Biochemist: The target is a halobacterial output domain-containing protein, or possibly one domain of it: MGEDTQASDGHGSDLTTIHFQRAYDWSATPPSIATVTALGTVTGIDPTELAIELETTLYDHVDPDALDGLVRDQKPEQVTVSFTFDRYRILFEGDELTVRSHDR

The starting binder is an antibody Fv, numbered sequentially along each chain: VH: QVQLQESGPGLVKPSQTLSLTCSFSGFSLSAPHAGVGWIRQPSGKGLEWLAHIWWNDKKDYNPSLKSRLTISKDTSKNQVSLKITSVTAADTAVYFCAHYELSRLKLSYWGQGTLVTVSS VL: DIQMTQSTSSLSASVGDRVTITCRASQSINNHLNWYQQKPGKAVKLLIYYGKNLQSGVPSRFSGSGSGTDYTLTISSLQQEDFATYFCQQSYSLSPTFGQGTKLEIK

The two are predicted to dock like this:
Amino acid sequence: MGEDTQASDGHGSDLTTIHFQRAYDWSATPPSIATVTALGTVTGIDPTELAIELETTLYDHVDPDALDGLVRDQKPEQVTVSFTFDRYRILFEGDELTVRSHDR
Amino acid sequence: QVQLQESGPGLVKPSQTLSLTCSFSGFSLSAPHAGVGWIRQPSGKGLEWLAHIWWNDKKDYNPSLKSRLTISKDTSKNQVSLKITSVTAADTAVYFCAHYELSRLKLSYWGQGTLVTVSS
Amino acid sequence: DIQMTQSTSSLSASVGDRVTITCRASQSINNHLNWYQQKPGKAVKLLIYYGKNLQSGVPSRFSGSGSGTDYTLTISSLQQEDFATYFCQQSYSLSPTFGQGTKLEIK
């Protein structure tokens, strides 16, 4: 179950909830695989059912081969990749993958 | 480097069960999001998807054939099996297995196929 | 089920020709479309995925285009090894379906 937790006092546009954060060895785990796995964890949906349940796929938001290349082949400390997937923001920084609420 | 090879009986009599095995290398069904699918092609006709099995043992079947199909895997042997019950002449086809990638929804690598003939 | 239709069952062409093969889906599939090449006795080969992306190792003379329900595979300058049968396949649903195929024959 994904949650959009707010403790706002009027700064709602900056409020985000981190639903998932994990460090990876990108030579062992492709970033595209990690993304789908993370979304399964955040949503509680089996990865094989994500496309049906969310009515969208990873490929609708980013080319998985391009994502894997950018994150794996660059110096991790020098590259940040971010994109929106459904109601979530997906972020790659160094060896970390973060899934949080979509910013407003 | 990914390779798949189908094996089957060649000839099966009507009403019997057809059993097929896909042996593969270059990937593992313990790896997240990996899958193996079965596709068949009757002589001179198009391709028909039959079933997939995923690394997490989730199975998907062609709805028109579901009552006759059983897919299973043996991860330690890098094998996937398909059974088709109550075969008829309509089941005569070349049977392919293929590597399926969930995050890309494509059949990336195929075996060369094995011919199965249903004949009395 | 999403039906995939390749209205042309066979095409005749010569080496060097530009060839276009079409595929229509019974509903919008949002570029979730793959193209495959089949030669007798050989493993089926993925050419194009997600409408236009070239699979690794596939020559650049192959390209995919289209959107919604209408998709095309183009071979810009036909080579001897390109005479084969070509299939489209939708990947919009987890129950993939294929077009009937278009056989490309030497003229």
């Amino acid at each position: 179950m994904g949650e959009d937790t707010q403790a706002s006092d009027g700064h709602g546009s900056d409020l985000t909830t981190i639903h998932f954060q994990r460090a990876y060895d990108w030579s062992a785990t492709p970033p595209s695989i990690a993304t789908v796995t993370a979304l399964g964890t955040v949503t509680g949906i089996d990865p094989t059912e994500l496309a049906i349940e969310l009515e969208t796929t990873l490929y609708d938001h980013v080319d998985p081969d391009a994502l894997d290349g950018l994150v794996r082949d660059q110096k991790p400390e020098q590259v940040t990749v971010s994109f929106t997937f459904d109601r979530y923001r997906i972020l790659f920084e160094g060896d970390e993958l973060t899934v949080r609420s979509h910013d407003r | 480097q990914v390779q798949l090879q189908e094996s089957g009986p060649g000839l099966v009599k009507p009403s019997q069960t057809l059993s097929l095995t896909c042996s593969f290398s270059g990937f593992s069904l313990s790896a997240p999001h990996a899958g193996v699918g079965w596709i068949r092609q009757p002589s001179g006709k198009g391709l028909e998807w039959l079933a997939h099995i995923w690394w997490n043992d989730k199975k998907d079947y062609n709805p028109s054939l579901k009552s006759r199909l059983t897919i299973s895997k043996d991860t330690s042997k890098n094998q996937v099996s398909l059974k088709i019950t109550s075969v008829t002449a309509a089941d005569t086809a070349v049977y392919f297995c293929a590597h399926y990638e969930l995050s890309r929804l494509k059949l990336s690598y195929w075996g060369q196929g094995t011919l199965v003939t249903v004949s009395s | 089920d999403i039906q995939m239709t390749q209205s042309t069952s066979s095409l005749s062409a010569s080496v060097g020709d530009r060839v276009t093969i079409t595929c229509r889906a019974s509903q919008s599939i949002n570029n979730h479309l793959n193209w495959y090449q089949q030669k007798p006795g050989k493993a089926v080969k993925l050419l194009i995925y997600y409408g236009k992306n070239l699979q690794s190792g596939v020559p650049s003379r192959f390209s995919g285009s289209g959107s919604g329900t209408d998709y095309t595979l183009t071979i810009s300058s036909l080579q001897q090894e390109d005479f084969a049968t070509y299939f489209c396949q939708q990947s919009y649903s987890l129950s993939p379906t294929f077009g009937q195929g278009t056989k490309l024959e030497i003229k």

Where does it sit?

Structural biologist: On a surface of helices and loops, where target residues such as I33, V36, P47 and Y59 lie among the acidic D46, E49, D60 and D65. Every structure and binding outcome here is computed, not measured. Each design is compared with the best so far, the reference.

Biochemist: Does light-chain L94Q strengthen binding?

Structural biologist: No, predicted binding gets weaker. This CDR-L3 leucine rests against target T48, and the glutamine variant cannot be placed reliably. The position may prefer a nonpolar side chain.

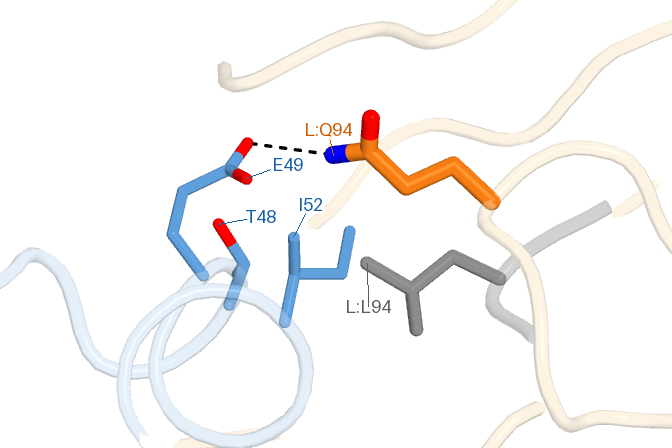
Light-chain L94Q beside target T48, E49 and I52, with the old side chain gray, the new one orange and target residues blue. Dashes in these pictures mark polar contacts in a single prediction; the discussion ignores those that don't recur across predictions.

Biochemist: What's the effect of heavy-chain H33F with R104Q?

Structural biologist: Negative, by prediction. In the reference, heavy-chain H33 touches target I33, V36 and T37 and hydrogen-bonds to T37, while heavy-chain R104 forms salt bridges with target D65 and D68. The variant's pose is uncertain, and neither mutation can be singled out.

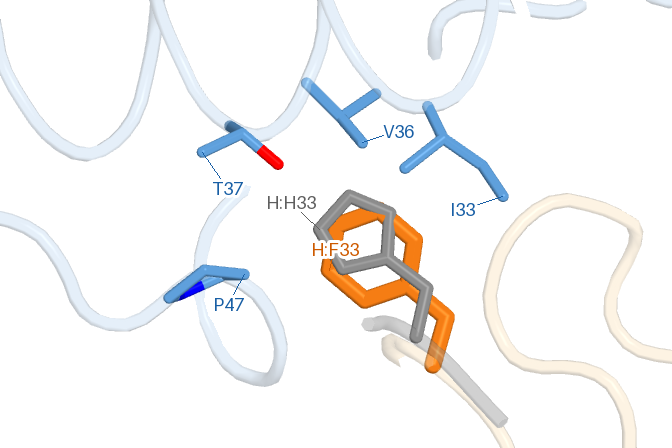
Heavy-chain H33F beside target I33, V36, T37 and P47.

Biochemist: Does heavy-chain W54T with L102S bind more tightly or more loosely?

Structural biologist: More loosely, as modelled. Both original side chains lean on target T48, the leucine also on P47. Small polar replacements probably sacrifice that packing, though no dependable pose shows it.

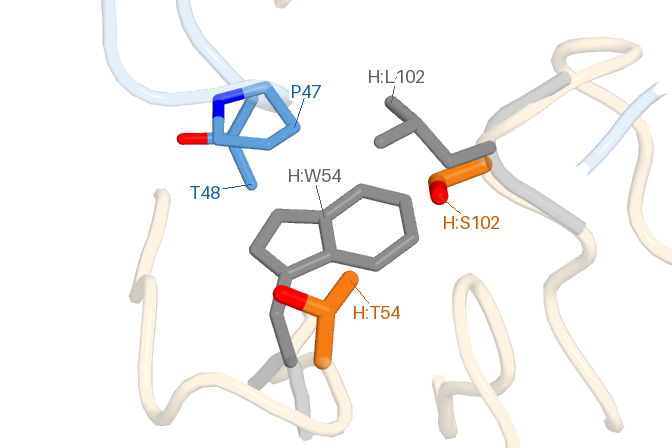
Heavy-chain W54T and L102S laid onto the reference pose, beside target P47 and T48.

Biochemist: Should I prioritize heavy-chain S103L with light-chain Y50D?

Structural biologist: No, expected binding falls. The serine only skims the target, whereas the tyrosine packs against target Y59 and hydrogen-bonds to D60. An aspartate there might repel D60, but the new contacts are unresolved.

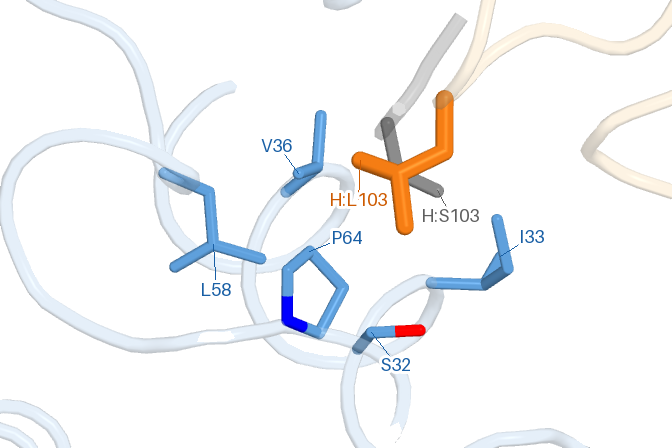
Heavy-chain S103L beside target S32, I33, V36, L58 and P64.

Biochemist: Does light-chain Y49R with Y50F strengthen binding?

Structural biologist: No, computed binding weakens. Both tyrosines contact target Y59, and they hydrogen-bond to target D65 and D60 respectively. Without a trustworthy pose for the variant, the cause stays open.

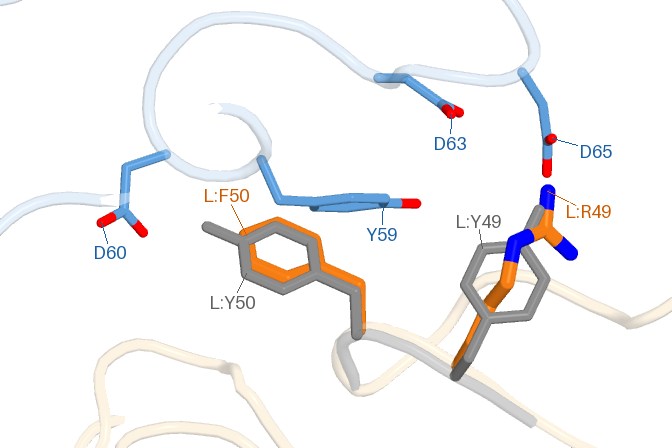
Light-chain Y49R and Y50F laid onto the reference pose, beside target Y59, D60, D63 and D65.

Biochemist: What's the effect of light-chain H32S?

Structural biologist: Negative, in the prediction. This CDR-L1 histidine lies against target T57 and hydrogen-bonds to D60. Serine may be too short to reach them, although its placement is uncertain.

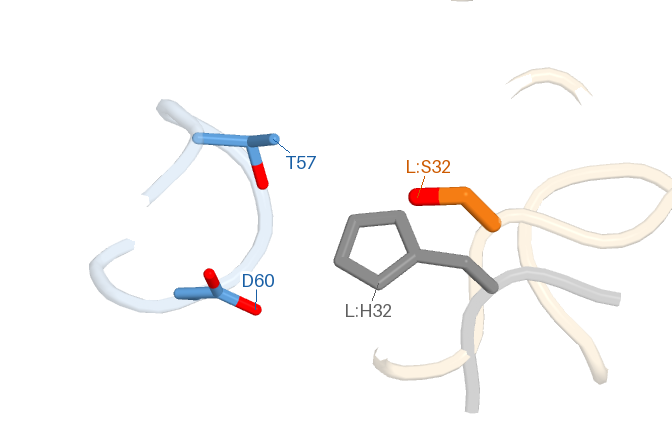
Light-chain H32S beside target T57 and D60.

Biochemist: Is binding tighter or looser with heavy-chain P32L and L102R?

Structural biologist: It is predicted to be looser. The proline grazes target I33, and the original leucine covers target P47 and T48. A charged arginine may suit that patch poorly, but no clear pose emerges, and losing the proline could also matter.

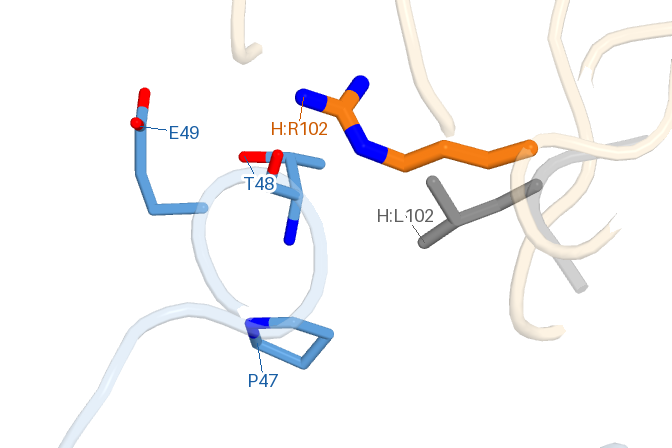
Heavy-chain L102R laid onto the reference pose, beside target P47, T48 and E49.

Biochemist: Should I prioritize heavy-chain W54H with light-chain Y50V?

Structural biologist: No particular reason; predicted binding is about unchanged. Histidine still meets target T48, and valine still meets target Y59, though the hydrogen bond to D60 goes. Heavy-chain D60 also no longer sits near the like-charged target E49, which may offset that loss.

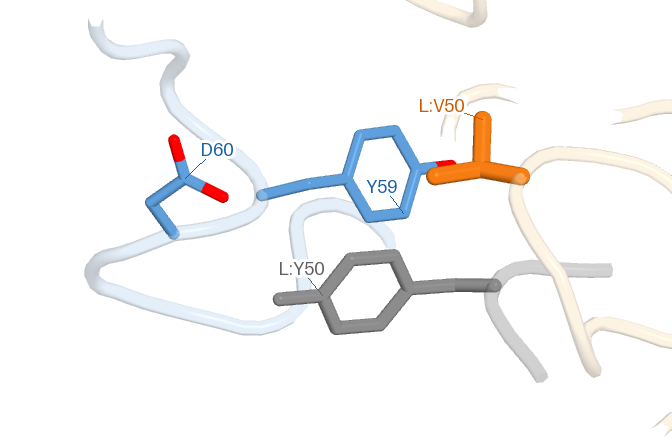
Light-chain Y50V beside target Y59 and D60.

Biochemist: Does light-chain N53I strengthen binding?

Structural biologist: No, modelled binding stays about the same. This CDR-L2 position swaps a hydrogen bond to target Y59 for packing against it, apparently an even trade.

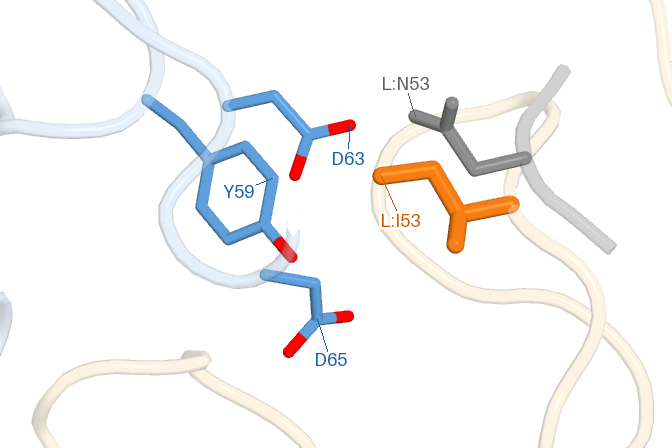
Light-chain N53I beside target Y59, D63 and D65.

Biochemist: And the effect of heavy-chain P32F?

Structural biologist: Negative, as computed. The proline's slight contact with target I33 doesn't explain that, and the variant has no reliable placement. Proline may help hold CDR-H1 in shape.

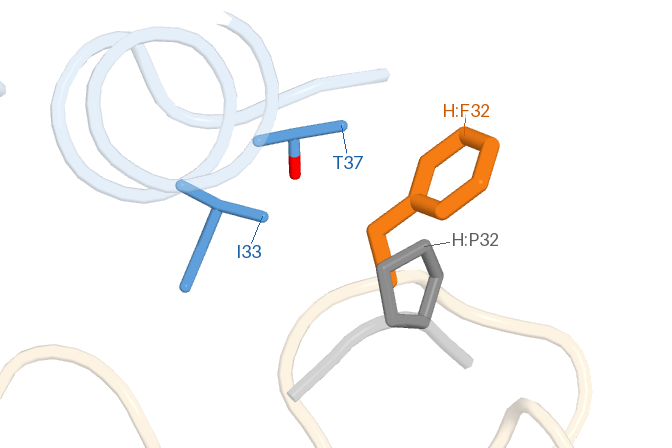
Heavy-chain P32F beside target I33 and T37.

Biochemist: Does heavy-chain S103L alone bind more tightly or more loosely?

Structural biologist: More tightly, by prediction, so it replaces the starting design as the reference. Where serine hardly reaches the target, this CDR-H3 leucine packs against target S32, V36 and L58. The added nonpolar contact seems to outweigh losses that include the salt bridge from heavy-chain R104 to target D68. This also points to light-chain Y50D as the liability in the earlier pairing.

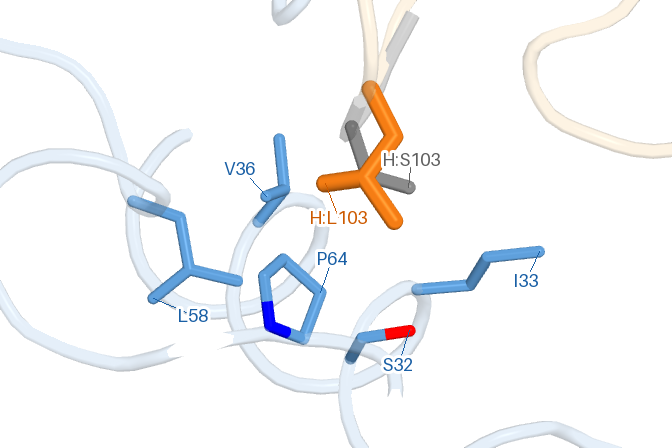
Heavy-chain S103L beside target S32, I33, V36, L58 and P64.

Biochemist: Should I prioritize heavy-chain N56T with light-chain L94I?

Structural biologist: No, predicted binding falls. In this reference the asparagine hydrogen-bonds to target D46, and the leucine touches target I52. Threonine may miss that bond, but the variant's pose is too uncertain to tell.

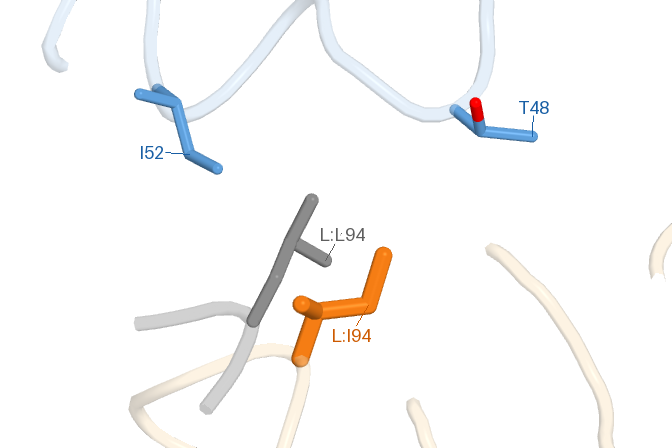
Light-chain L94I beside target T48 and I52.

Biochemist: Does heavy-chain L103I with R104Y strengthen binding?

Structural biologist: Yes, modelled binding strengthens, and both carry forward. Isoleucine keeps target S32 and V36 and trades L58 for I33 and P64. Tyrosine gives up the salt bridge to target D65, but lies along Y59, P64 and D65 and hydrogen-bonds to the D65 side chain and backbone. A closer fit may explain the gain, though neither mutation is isolated.

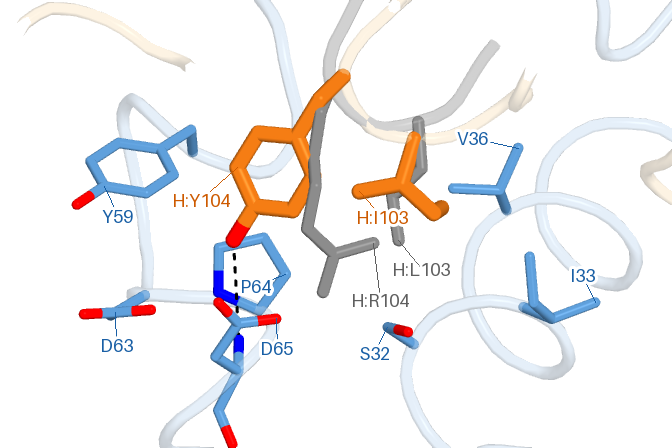
Heavy-chain L103I and R104Y beside target S32, I33, V36, Y59, P64 and D65.

Biochemist: What's the effect of light-chain H32R?

Structural biologist: Positive, in the prediction, making this the reference. Arginine keeps the packing against target T57. Light-chain Y50 gains a hydrogen bond to that threonine, while light-chain N30 loses one to target D60. A positive charge plausibly suits this acidic neighborhood.

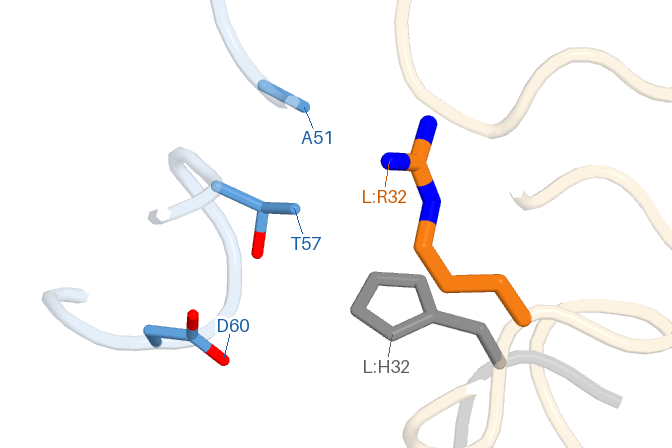
Light-chain H32R beside target A51, T57 and D60.

Biochemist: Is light-chain L94I on its own tighter or looser?

Structural biologist: Neither; it is expected to bind about as well, and the reference stays. Both side chains contact target E49 and I52. That casts suspicion on heavy-chain N56T in the earlier pair, although the background differs.

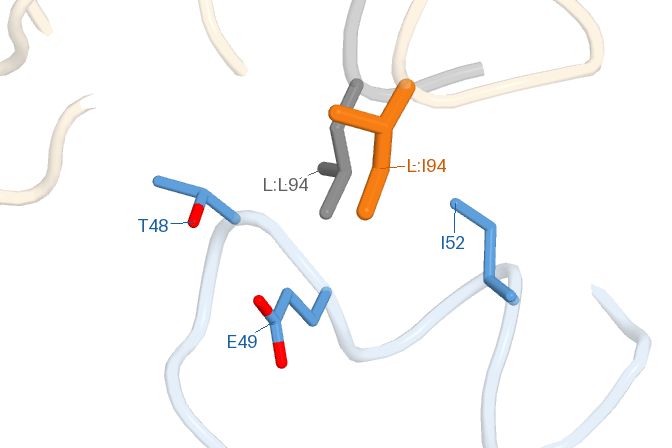
Light-chain L94I beside target T48, E49 and I52.

Biochemist: Should I prioritize heavy-chain Y104M with light-chain K52M?

Structural biologist: No particular reason; computed binding is similar, so neither is kept. Heavy-chain M104 retains target Y59 but loses P64 and D65, and light-chain Y49 loses its bond to target D65. Light-chain position 52 only brushes target Y59 either way. The contacts don't explain why those losses cost so little.

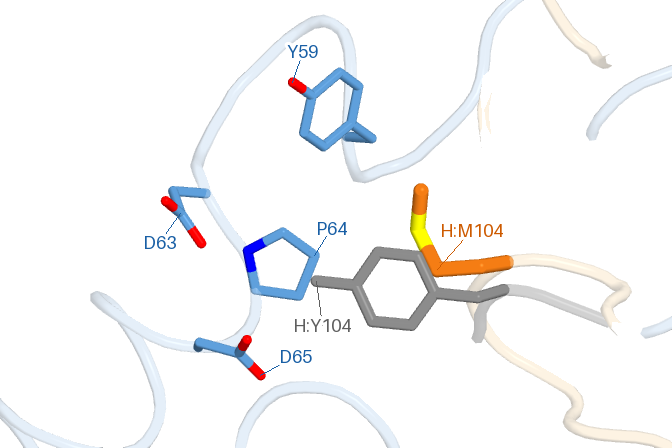
Heavy-chain Y104M beside target Y59, D63, P64 and D65.

Biochemist: Does heavy-chain H33G with light-chain S93G strengthen binding?

Structural biologist: Yes, predicted binding strengthens, and both join the reference. The histidine's packing against target I33 dwindles to a faint touch, and light-chain position 93 still scarcely meets target I52. Heavy-chain W55 gains contact with target T48. The glycines may let the loops settle differently, but their contributions can't be separated.

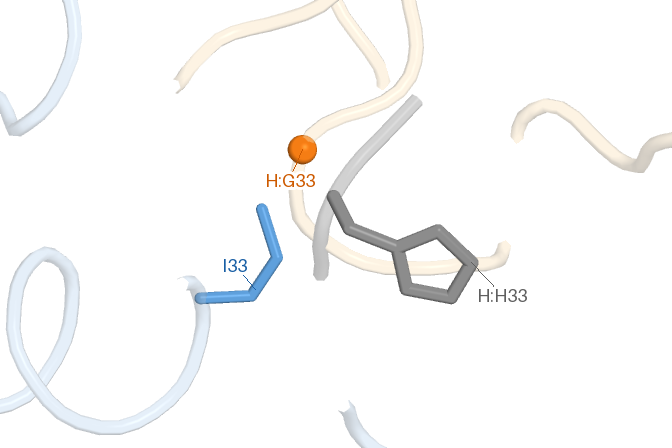
Heavy-chain H33G beside target I33.

Biochemist: What's the effect of heavy-chain L102Y with light-chain N53M?

Structural biologist: Strongly negative, as modelled. Tyrosine touches the same target residues as leucine, I33, V36, P47 and T48, but heavy-chain W55 leaves target T37, P47 and T48 for I33, perhaps crowded out by the larger ring. Methionine also loses the asparagine's hydrogen bond and packing with target Y59. Either mutation could be responsible.

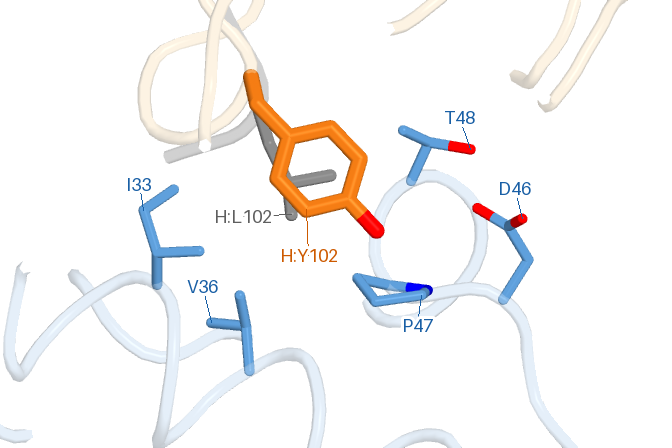
Heavy-chain L102Y beside target I33, V36, D46, P47 and T48.

Biochemist: Which design is best overall?

Structural biologist: The one carrying heavy-chain H33G, S103I and R104Y with light-chain H32R and S93G. It is predicted to bind far better than the start, with a confidently modelled interface: VH: QVQLQESGPGLVKPSQTLSLTCSFSGFSLSAPGAGVGWIRQPSGKGLEWLAHIWWNDKKDYNPSLKSRLTISKDTSKNQVSLKITSVTAADTAVYFCAHYELIYLKLSYWGQGTLVTVSS VL: DIQMTQSTSSLSASVGDRVTITCRASQSINNRLNWYQQKPGKAVKLLIYYGKNLQSGVPSRFSGSGSGTDYTLTISSLQQEDFATYFCQQSYGLSPTFGQGTKLEIK

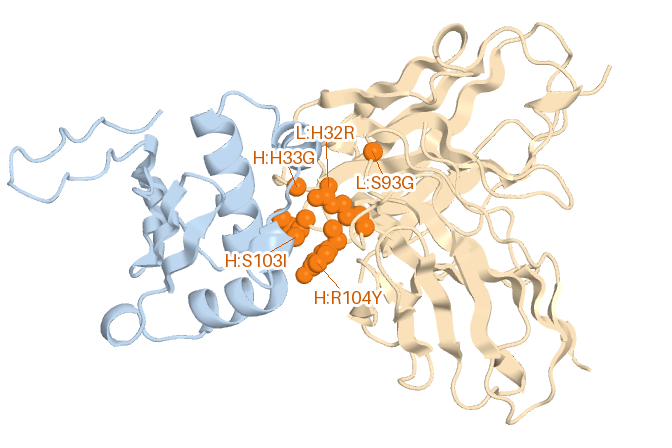
The whole final complex, with the target pale blue, the binder pale orange and side chains that differ from the start as orange spheres.

Biochemist: What does this target want from a binder?

Structural biologist: The predictions favor aliphatic side chains at heavy-chain 102 and 103, against target I33 and V36, with tyrosine at heavy-chain 104 along target Y59, P64 and D65. Heavy-chain W54 and W55 supply rings around target T48, while heavy-chain N56 and K58 give target D46 and E49 a hydrogen bond and a salt bridge. They also favor light-chain R32, which pairs with target D60 in the final model, light-chain 50 and 53 side chains that stay against target Y59, and leucine or isoleucine at light-chain 94.

They argue against glutamine at light-chain 94, serine at light-chain 32 and replacing heavy-chain P32. Less directly, from paired mutations, they discourage an acid at light-chain 50, threonine at heavy-chain 56, and polar, charged or bulkier residues at heavy-chain 102.